The target is a DUF306 domain-containing protein from Devosia.

Target sequence: MLSRTLLSLAALALLSIPAAADGDPLADLIGTNWQLAALDGAPVDTKVTSTLVISADSIGGNGGCNTYGGNLAATPDGIDITEVFSTMMACDGLAQEQAFFAALEATDGFAIVDGNLHLLEGDTIVAEFTPGS

Starting binder sequence: DKEREERMRRQLELFVEFAKIALKKLKDPKQRRGLKKFIELIEENLDELSKMSFEEIAEWLEKRGDPNPFFVPV

Computed backbone of the complex, before any changes:
């Protein structure tokens, strides 16, 4: 009886892992919070806080100066971030914010590396995040 | 169309949630008043705005002529 139950669970787990879907990690990201650590490989200014919160089909947070939102969708090739919108306040973090929003719009994929989120444009990392609070 | 409207509503609600968090941290009285006013504008018109595209929302905001920071596409 115990061996049949274990084999059934293992078989279901194998069938539940799609070999072709790189977008499957998106489901694990829903409800998570991230803090921007680097743009285009360069560490960001520690005095400017840029955040990313991921929901089912949406993103949002603070870009550095402004509250922003956007659409998140799975695609055959990864993900797509569209319809990014924000308030238009100016502050010392505006340059980082503008670069951050550009990175969001460029994103077509992502990966989790050592508990950190990487947003990708093709094979290029455009933004890196550490877990938020 | 109903799916798009529901998605827009979720996006606007998430935006308002984060804008309220940002409001609690803002110290500059002018920026606080502007952001609070913008939050209220979205909340008071949420049902109508949820039926619009981003381009329509941008036009709707522009026609109001408020000098405070406004919702814009990036």
């Amino acid at each position: 009886m115990l061996s049949r139950t274990l084999l059934s669970l293992a078989a279901l787990a194998l069938l539940s892992i799609p070999a072709a879907a790189d977008g499957d990690p998106l489901a694990d990201l829903i409800g998570t919070n991230w803090q921007l650590a680097a743009l285009d490989g360069a560490p960001v200014d520690t005095k400017v806080t840029s955040t990313l919160v991921i929901s089912a089909d949406s993103i949002g947070g603070n870009g550095g100066c402004n509250t922003y939102g956007g659409n998140l969708a799975a695609t055959p090739d990864g993900i797509d971030i569209t319809e990014v919108f924000s308030t238009m306040m100016a502050c010392d973090g505006l340059a980082q914010e503008q670069a951050f929003f550009a990175a969001l719009e460029a994103t077509d994929g992502f990966a989790i590396v050592d508990g950190n989120l990487h947003l990708l444009e093709g094979d290029t990392i455009v933004a890196e995040f550490t877990p938020g609070s | 169309d109903k799916e798009r409207e529901e998605r827009m509503r979720r996006q606007l609600e998430l935006f308002v949630e984060f804008a309220k968090i940002a409001l609690k941290k803002l110290k500059d009285p002018k920026q606080r008043r502007g952001l609070k006013k913008f939050i209220e504008l979205i909340e008071e018109n949420l049902d109508e705005l949820s039926k619009m595209s981003f381009e329509e929302i941008a036009e709707w905001l522009e026609k109001r002529g408020d000098p405070n920071p406004f919702f814009v596409p990036v």

Nothing here has been measured in an assay: all structures and effects on binding are computed predictions.

## Round 1: R10V, F71E

The starting design is the first template. Its Arg10, in helix 1, forms a salt bridge with target Asp57, and its strand residue Phe71 rests on target Phe85. As a variant of the template, R10V with F71E is predicted to be a weaker binder. No reliable complex emerges. Losing the charge pair, the aromatic contact or both could be responsible, and neither change is kept.

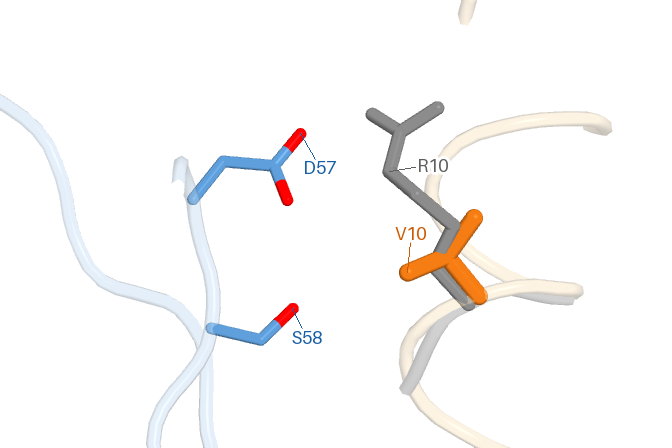
R10V laid onto the template's pose near target Asp57 and Ser58, with the old side chain gray, the new one orange and target residues blue. In every panel, a dashed line is a polar contact in that particular model; the text follows the consensus of the predictions, so the two can differ.

## Round 2: Q31F

Binder Gln31, in helix 2, lies against target Met89. For the Q31F variant, the predicted strength of binding shrinks. Although phenylalanine often pairs well with methionine, the variant cannot be placed with confidence, so no contacts explain the loss. The template keeps Gln31.

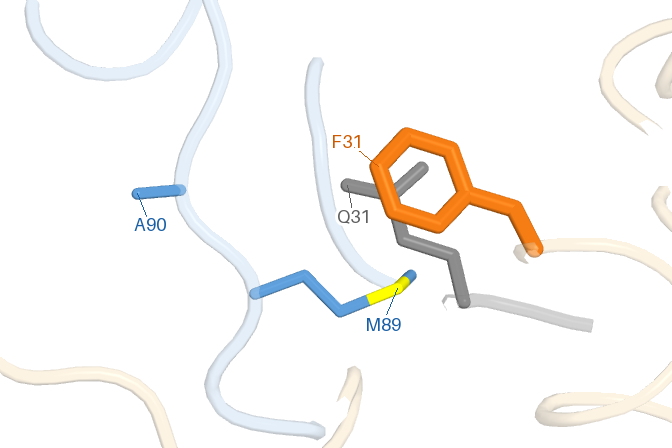
Q31F beside target Met89 and Ala90.

## Round 3: A22D

Binder Ala22, in helix 1, only grazes target Asn62 and Thr67. The computed verdict on A22D is greatly improved binding. Asp22 hydrogen-bonds to both residues and packs against Asn62, while binder Leu14 gains contact with target Ser55. The short carboxylate probably satisfies an amide and a hydroxyl to which a methyl group offers little. This variant becomes the template.

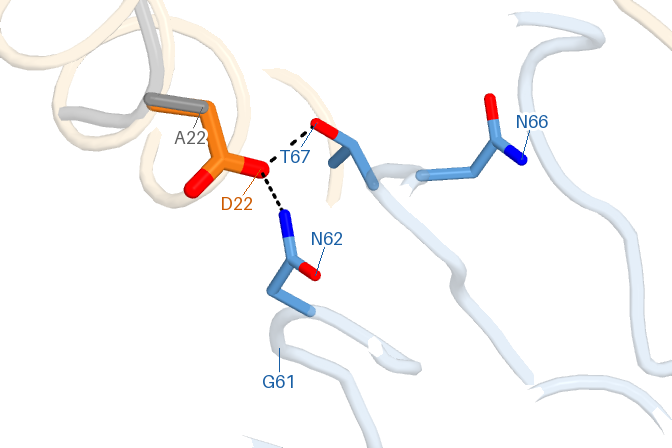
A22D among target Gly61, Asn62, Asn66 and Thr67.

## Round 4: R7E, F54L

Binder Arg7, in helix 1, touches target Asp57, and Phe54, in helix 3, meets target Glu83 and Phe85. As a variant of the template, R7E with F54L is predicted to be an equally effective binder. Leu54 retains both partners, while Glu7 brings a like charge close to target Asp57. The changes may each be neutral or may cancel, and the pair is not adopted.

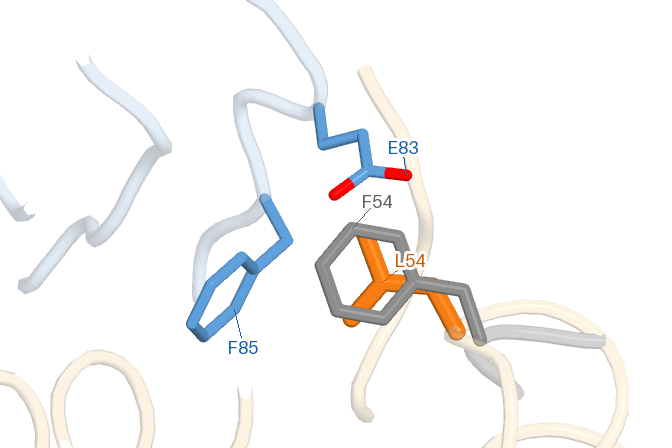
F54L beside target Glu83 and Phe85.

## Round 5: V74S

The binder's terminal Val74 contacts target Val84 and Phe101 and shares a backbone hydrogen bond with Val84. For the V74S variant, the modelled strength of binding persists. Ser74 holds no stable contact, and binder Leu14 loses target Ser55, suggesting that these interactions contribute little. The template is unchanged.

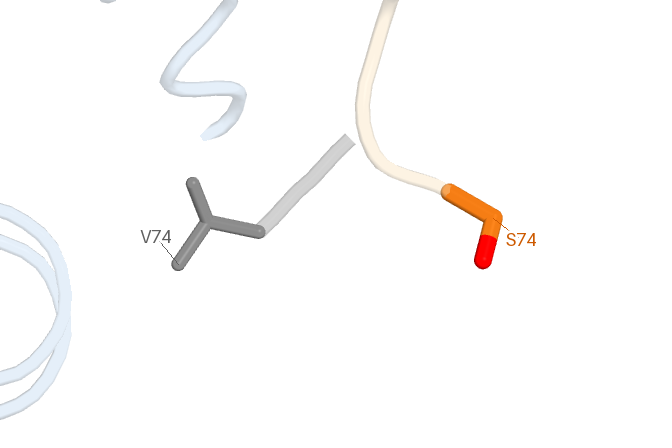
V74S, with the old binder laid onto the new pose and no target residue near enough to draw.

## Round 6: L35H

Binder Leu35, in helix 2, just reaches target Thr87. The predicted verdict on L35H is essentially unchanged binding. His35 settles against Thr87, so this peripheral site appears to accept a more polar side chain of similar bulk. The template retains leucine.

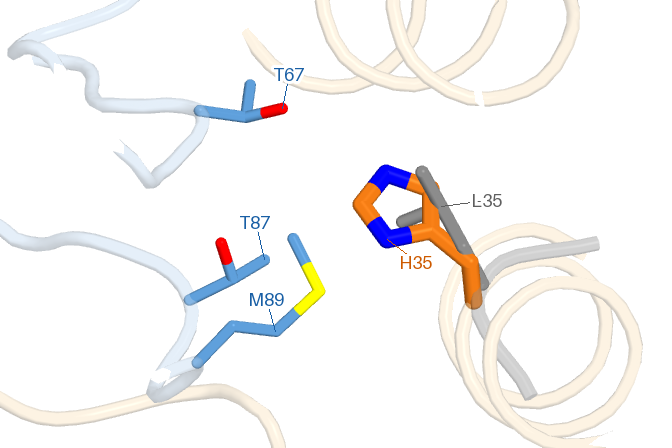
L35H near target Thr67, Thr87 and Met89.

## Round 7: R7K, L14A, F15K, D22N

All four changes fall in binder helix 1. Arg7 touches target Asp57; Leu14 covers target Ser55, Ser58 and Ile59; Phe15 sits among target Thr67, Tyr68, Phe85 and Thr87; and Asp22 bonds to target Asn62 and Thr67. As a variant of the template, this combination is predicted to be a much weaker binder and is discarded. No dependable pose results. Burying lysine in place of an aromatic ring is plausibly costly, but its effect cannot be separated from the others.

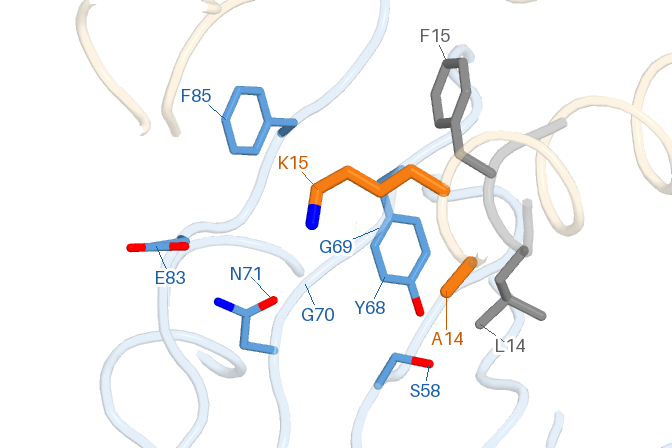
F15K and L14A near target Ser58, Tyr68, Gly70 and Phe85.

## Round 8: F18H, L26F, F70I, F71Y

Binder Phe18, in helix 1, covers target Val53, Gly60 and Gly61. In the binder's loops, Leu26 meets target Met89 and Phe70 brushes target Ser86, Thr87 and Met88; its Phe71 contacts target Phe85. For this variant, the predicted strength of binding shrinks.

His18 and Phe26 keep their partners, Ile70 takes over target Phe85, and Tyr71 contacts target Met88 and pairs with the Ser86 backbone. Binder Pro73 gains target Glu83, but binder Leu14 loses its packing, which may reflect a poorer seating of helix 1. None of the changes is kept.

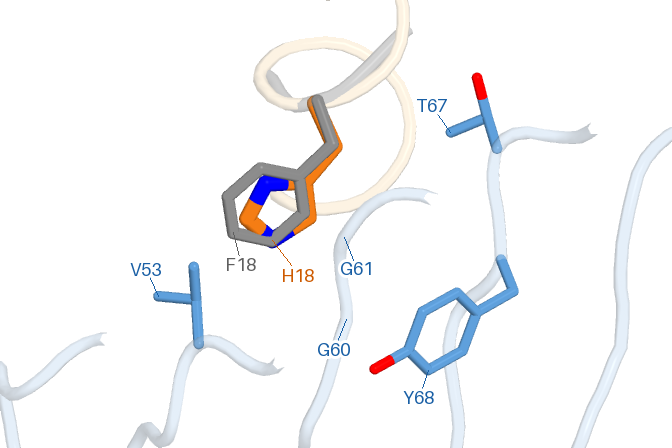
F18H over target Val53, Gly60 and Gly61.

## Round 9: D22M

Methionine replaces binder Asp22, the hydrogen-bond partner of target Asn62 and Thr67. The computed verdict on D22M is sharply reduced binding. The variant has no trustworthy pose, but a long thioether side chain presumably cannot stand in for the carboxylate at this polar site. Asp22 stays.

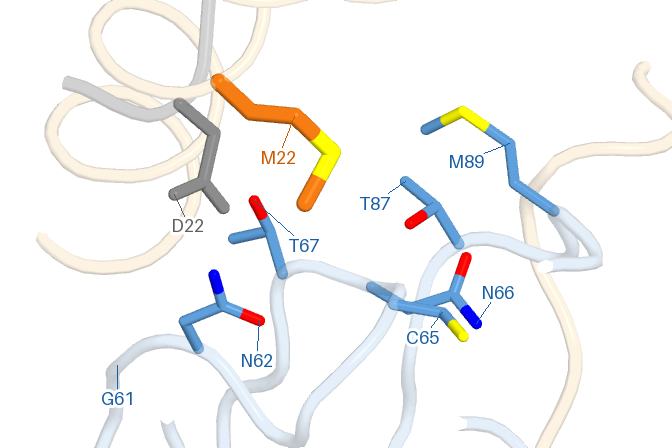
D22M near target Asn62, Asn66, Thr67 and Met89.

## Round 10: L35A

This change truncates binder Leu35, which has only marginal contact with target Thr87. As a variant of the template, L35A is predicted to be a weaker binder and is set aside. Ala35 makes no lasting contact, and binder Leu14 loses target Ser55. Since histidine is tolerated, bulk here may support the binder's own packing or fill the edge of the interface.

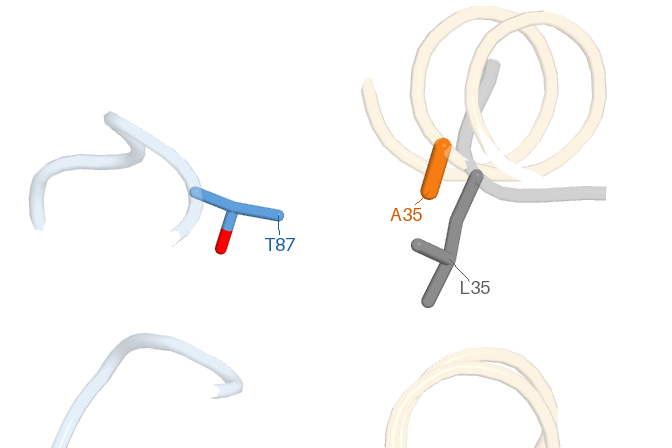
L35A opposite target Thr87.

## Round 11: F54L

Binder Phe54, which rests on target Glu83 and Phe85, now changes alone. For the F54L variant, the predicted strength of binding grows. Leu54 keeps both contacts and binder Gln11 now reaches target Phe85, perhaps because the smaller leucine permits a closer fit. By comparison, R7E probably cancels this benefit in round 4 through repulsion from target Asp57. F54L enters the template.

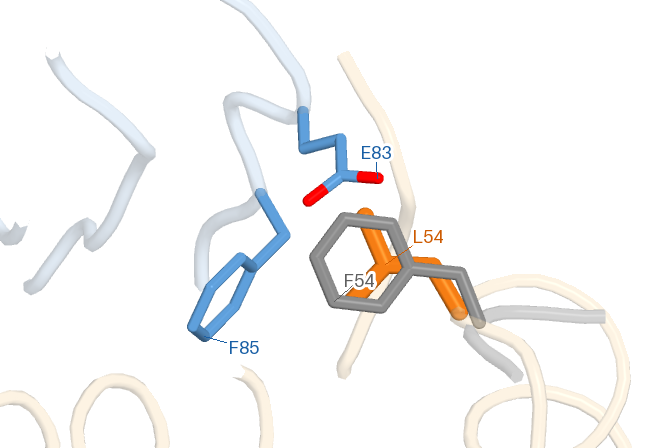
F54L against target Glu83 and Phe85.

## Round 12: F15I, D22Y, F70Q, P73M

Binder Phe15 lies among target Thr67, Tyr68, Phe85 and Thr87, and binder Asp22 bonds to target Asn62 and Thr67. Near the binder's end, Phe70 pairs with the backbone of target Met88, and Pro73 skims target Val84 and Phe85. The modelled verdict on these changes is greatly reduced binding.

Ile15 trades target Thr87 for Ser86, Tyr22 touches target Asn62 and Met89 without hydrogen bonds, Gln70 merely packs against target Met88, and Met73 disengages. Binder Arg7 and Gln31 gain hydrogen bonds, while Leu14 and Leu26 lose packing. Removing Asp22 is a likely contributor, given round 9, and the template stands.

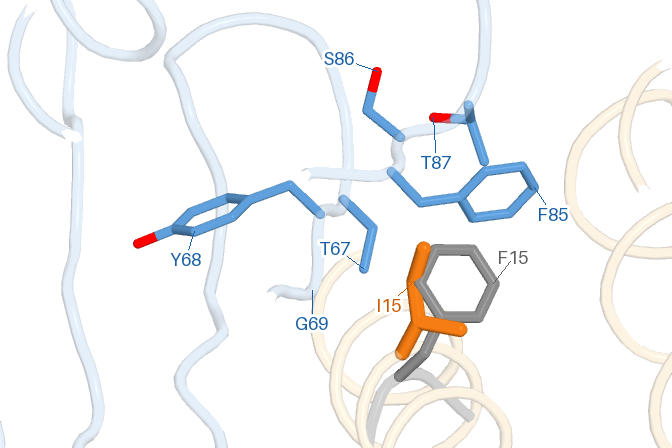
F15I among target Thr67, Tyr68, Phe85, Ser86 and Thr87.

## Round 13: D22L

Leucine resembles binder Asp22 in shape and takes its place beside target Asn62 and Thr67. As a variant of the template, D22L is expected to be a weaker binder. Leu22 turns to target Asn66 and Met89, while binder Gln11 and Leu14 lose target Gly70 and Ser55, respectively. Shape apparently cannot substitute for hydrogen bonding, and aspartate is retained.

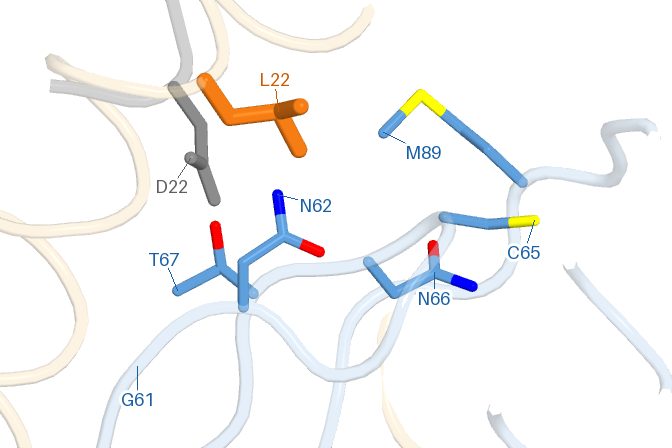
D22L near target Asn62, Asn66, Thr67 and Met89.

## Round 14: F18N, F70L

Binder Phe18 spans target Val53, Gly60 and Gly61, and binder Phe70 shares a backbone hydrogen bond with target Met88. For the F18N and F70L variant, the computed strength of binding grows. Asn18 touches only Gly61, and Leu70 preserves the backbone bond. These contacts do not explain the gain, and neither change can be credited alone. Both pass into the template.

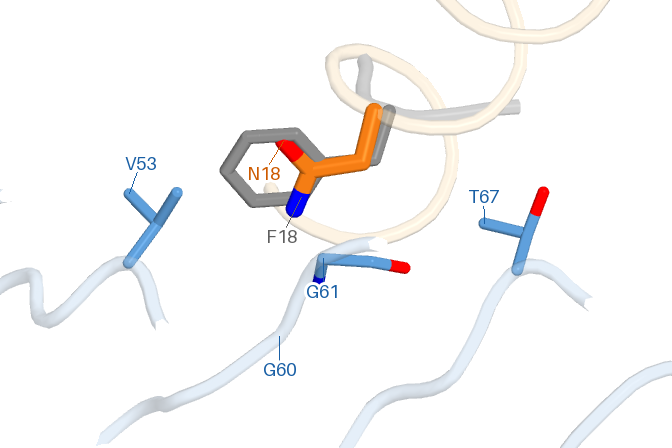
F18N over target Val53, Gly60, Gly61 and Thr67.

## Round 15: Q11I, L70Q

Binder Gln11, in helix 1, contacts target Gly70, Asn71 and Phe85, with a hydrogen bond to Asn71 and a backbone one to Ser58. Binder Leu70 pairs with target Met88. The predicted verdict on Q11I with L70Q is roughly unchanged binding.

Ile11 packs against the same residues without either hydrogen bond, and Gln70 keeps the backbone pairing. Binder Arg7 gains target Asn71 as binder Phe38 loses target Thr87. Nonpolar packing may offset the lost bonds, and the template remains as it is.

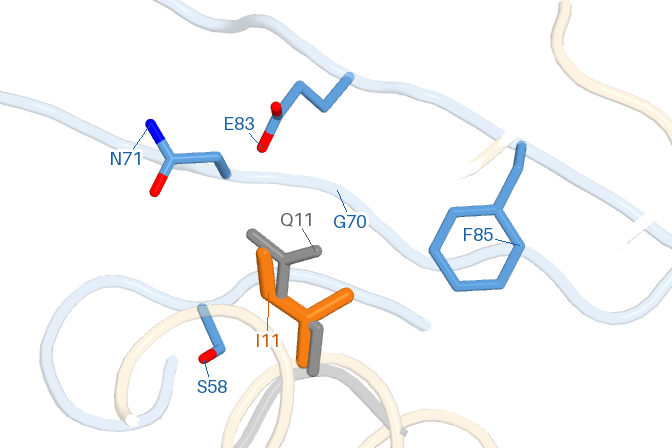
Q11I among target Ser58, Gly70, Asn71 and Phe85.

## Round 16: R10N, L14S, L70I, V72T

Binder Arg10 forms its salt bridge with target Asp57, and binder Leu14 covers target Ser55, Ser58 and Ile59. Binder Leu70 and Val72 pair with the backbones of target Met88 and Ser86, respectively, and Val72 also touches Met88. As a variant of the template, this set is predicted to be a weaker binder and is dropped.

Asn10 offers only a hydrogen bond to Asp57, Ser14 scarcely reaches the target serines, and Ile70 touches Met88 without the backbone bond. Any of these losses could matter, whereas Thr72 preserves valine's contacts.

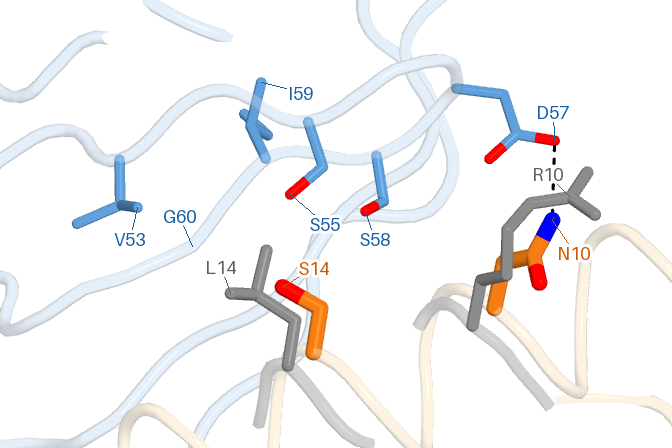
L14S and R10N beside target Ser55, Asp57, Ser58 and Ile59.

## Round 17: Q31Y

Tyrosine replaces binder Gln31 next to target Met89. For the Q31Y variant, the predicted strength of binding persists. Tyr31 keeps that contact and hydrogen-bonds to the backbone of target Ala90. The contrast with phenylalanine, although on an earlier template, suggests that this position prefers a polar tip. The change is not carried forward.

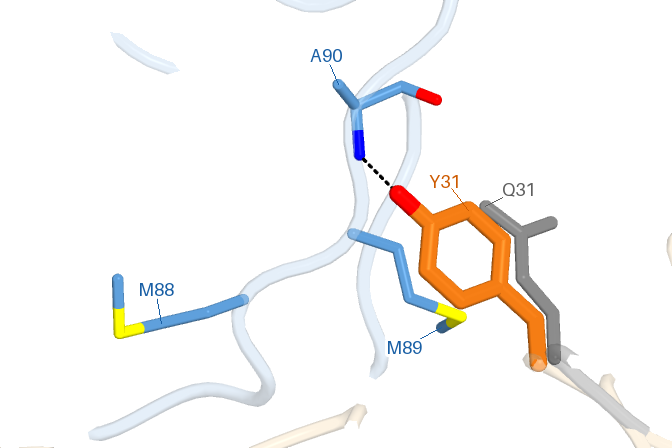
Q31Y beside target Met88, Met89 and Ala90.

## Round 18: Q11M, K63E, P69V, L70Q

Binder Gln11 engages target Ser58, Gly70, Asn71 and Phe85, whereas Lys63, in binder helix 3, has no regular target partner. In the binder's loop, Pro69 rests on target Thr87 and Met89, and Leu70 pairs with target Met88. The computed verdict on these changes is improved binding.

Met11 keeps glutamine's contacts except the hydrogen bond to Asn71, Glu63 remains unengaged, Val69 inherits proline's partners, and Gln70 adds packing to its backbone bond. Binder Arg7 forms a salt bridge with target Glu83, while binder Phe38 leaves target Thr87. The new charge pair and methionine's flexible fit may both help, but no change is isolated. All four join the template.

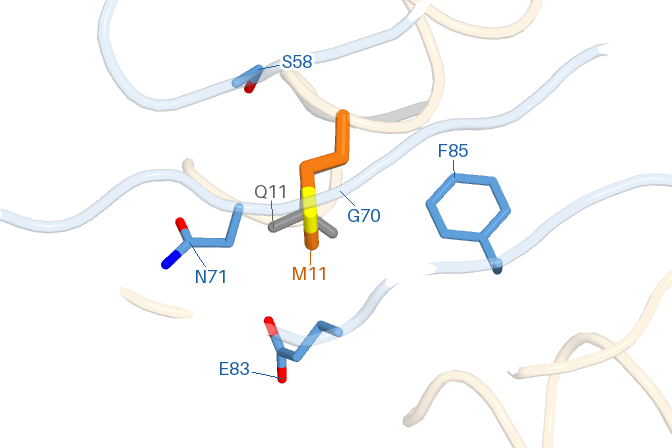
Q11M among target Ser58, Gly70, Asn71, Glu83 and Phe85.

## Round 19: N18M, Q70L

Binder Asn18 touches target Gly61, and binder Gln70 both packs and pairs with target Met88. As a variant of the template, N18M with Q70L is predicted to be an equally effective binder. Met18 extends across target Val53, Gly60 and Gly61, Leu70 keeps both Met88 interactions, and binder Leu14 gains target Gly60. Broader coverage seems to add little, and neither change is adopted.

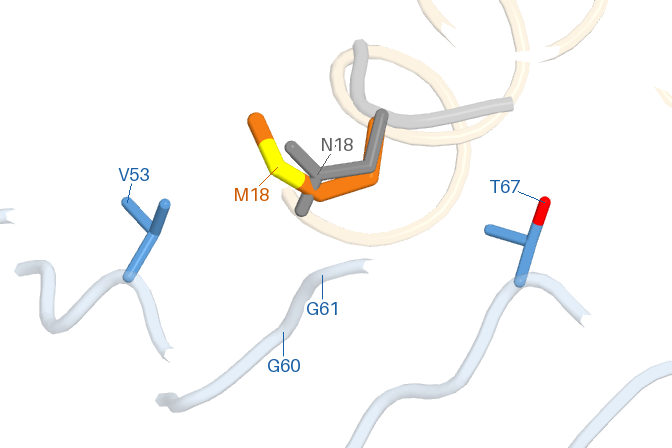
N18M over target Val53, Gly60, Gly61 and Thr67.

## The resulting design and the target's preferences

The best design is that of round 18, which is predicted to bind far better than the start and differs from it by Q11M, F18N, A22D, F54L, K63E, P69V and F70Q.

Final binder sequence: DKEREERMRRMLELFVENAKIDLKKLKDPKQRRGLKKFIELIEENLDELSKMSLEEIAEWLEERGDPNVQFVPV

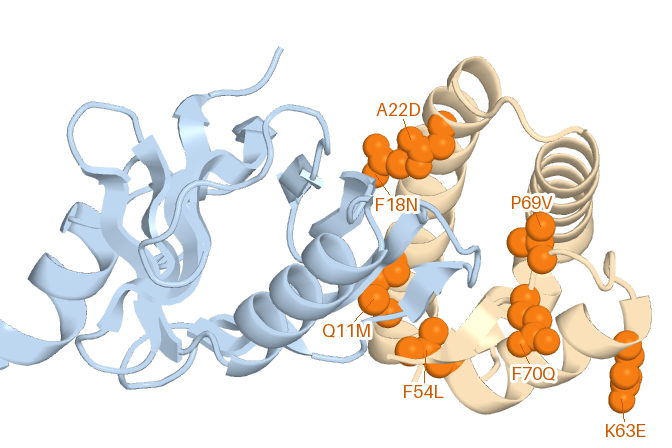
The final complex, with the target pale blue, the binder pale orange and side chains that differ from the start as orange spheres.

The predictions favor a binder that lays helix 1 across the target's strands and pairs the backbone of positions 70, 72 and 74 with target Met88, Ser86 and Val84, although the terminal contact appears dispensable. The clearest preference is for aspartate at binder position 22, bonded to target Asn62 and Thr67. Around target Phe85, the favored binder residues are nonpolar: Met11, Phe15, Phe71 and Leu54, the last preferred to phenylalanine. Binder Leu14 adds packing, and Arg7 and Arg10 complement target Glu83 and Asp57. Of these positions, only 22, 54 and 74 are varied singly, so the others are less certain.

Binder positions 18 and 70 appear to accept polar or aliphatic side chains, position 31 suits a polar tip, and position 35 needs some bulk. The predictions argue against hydrophobic residues at 22, phenylalanine at 31, alanine at 35 and an acid at 7. More tentatively, they disfavor shrinking Leu14, removing the charge of Arg10, or placing a charge at 15 or 71.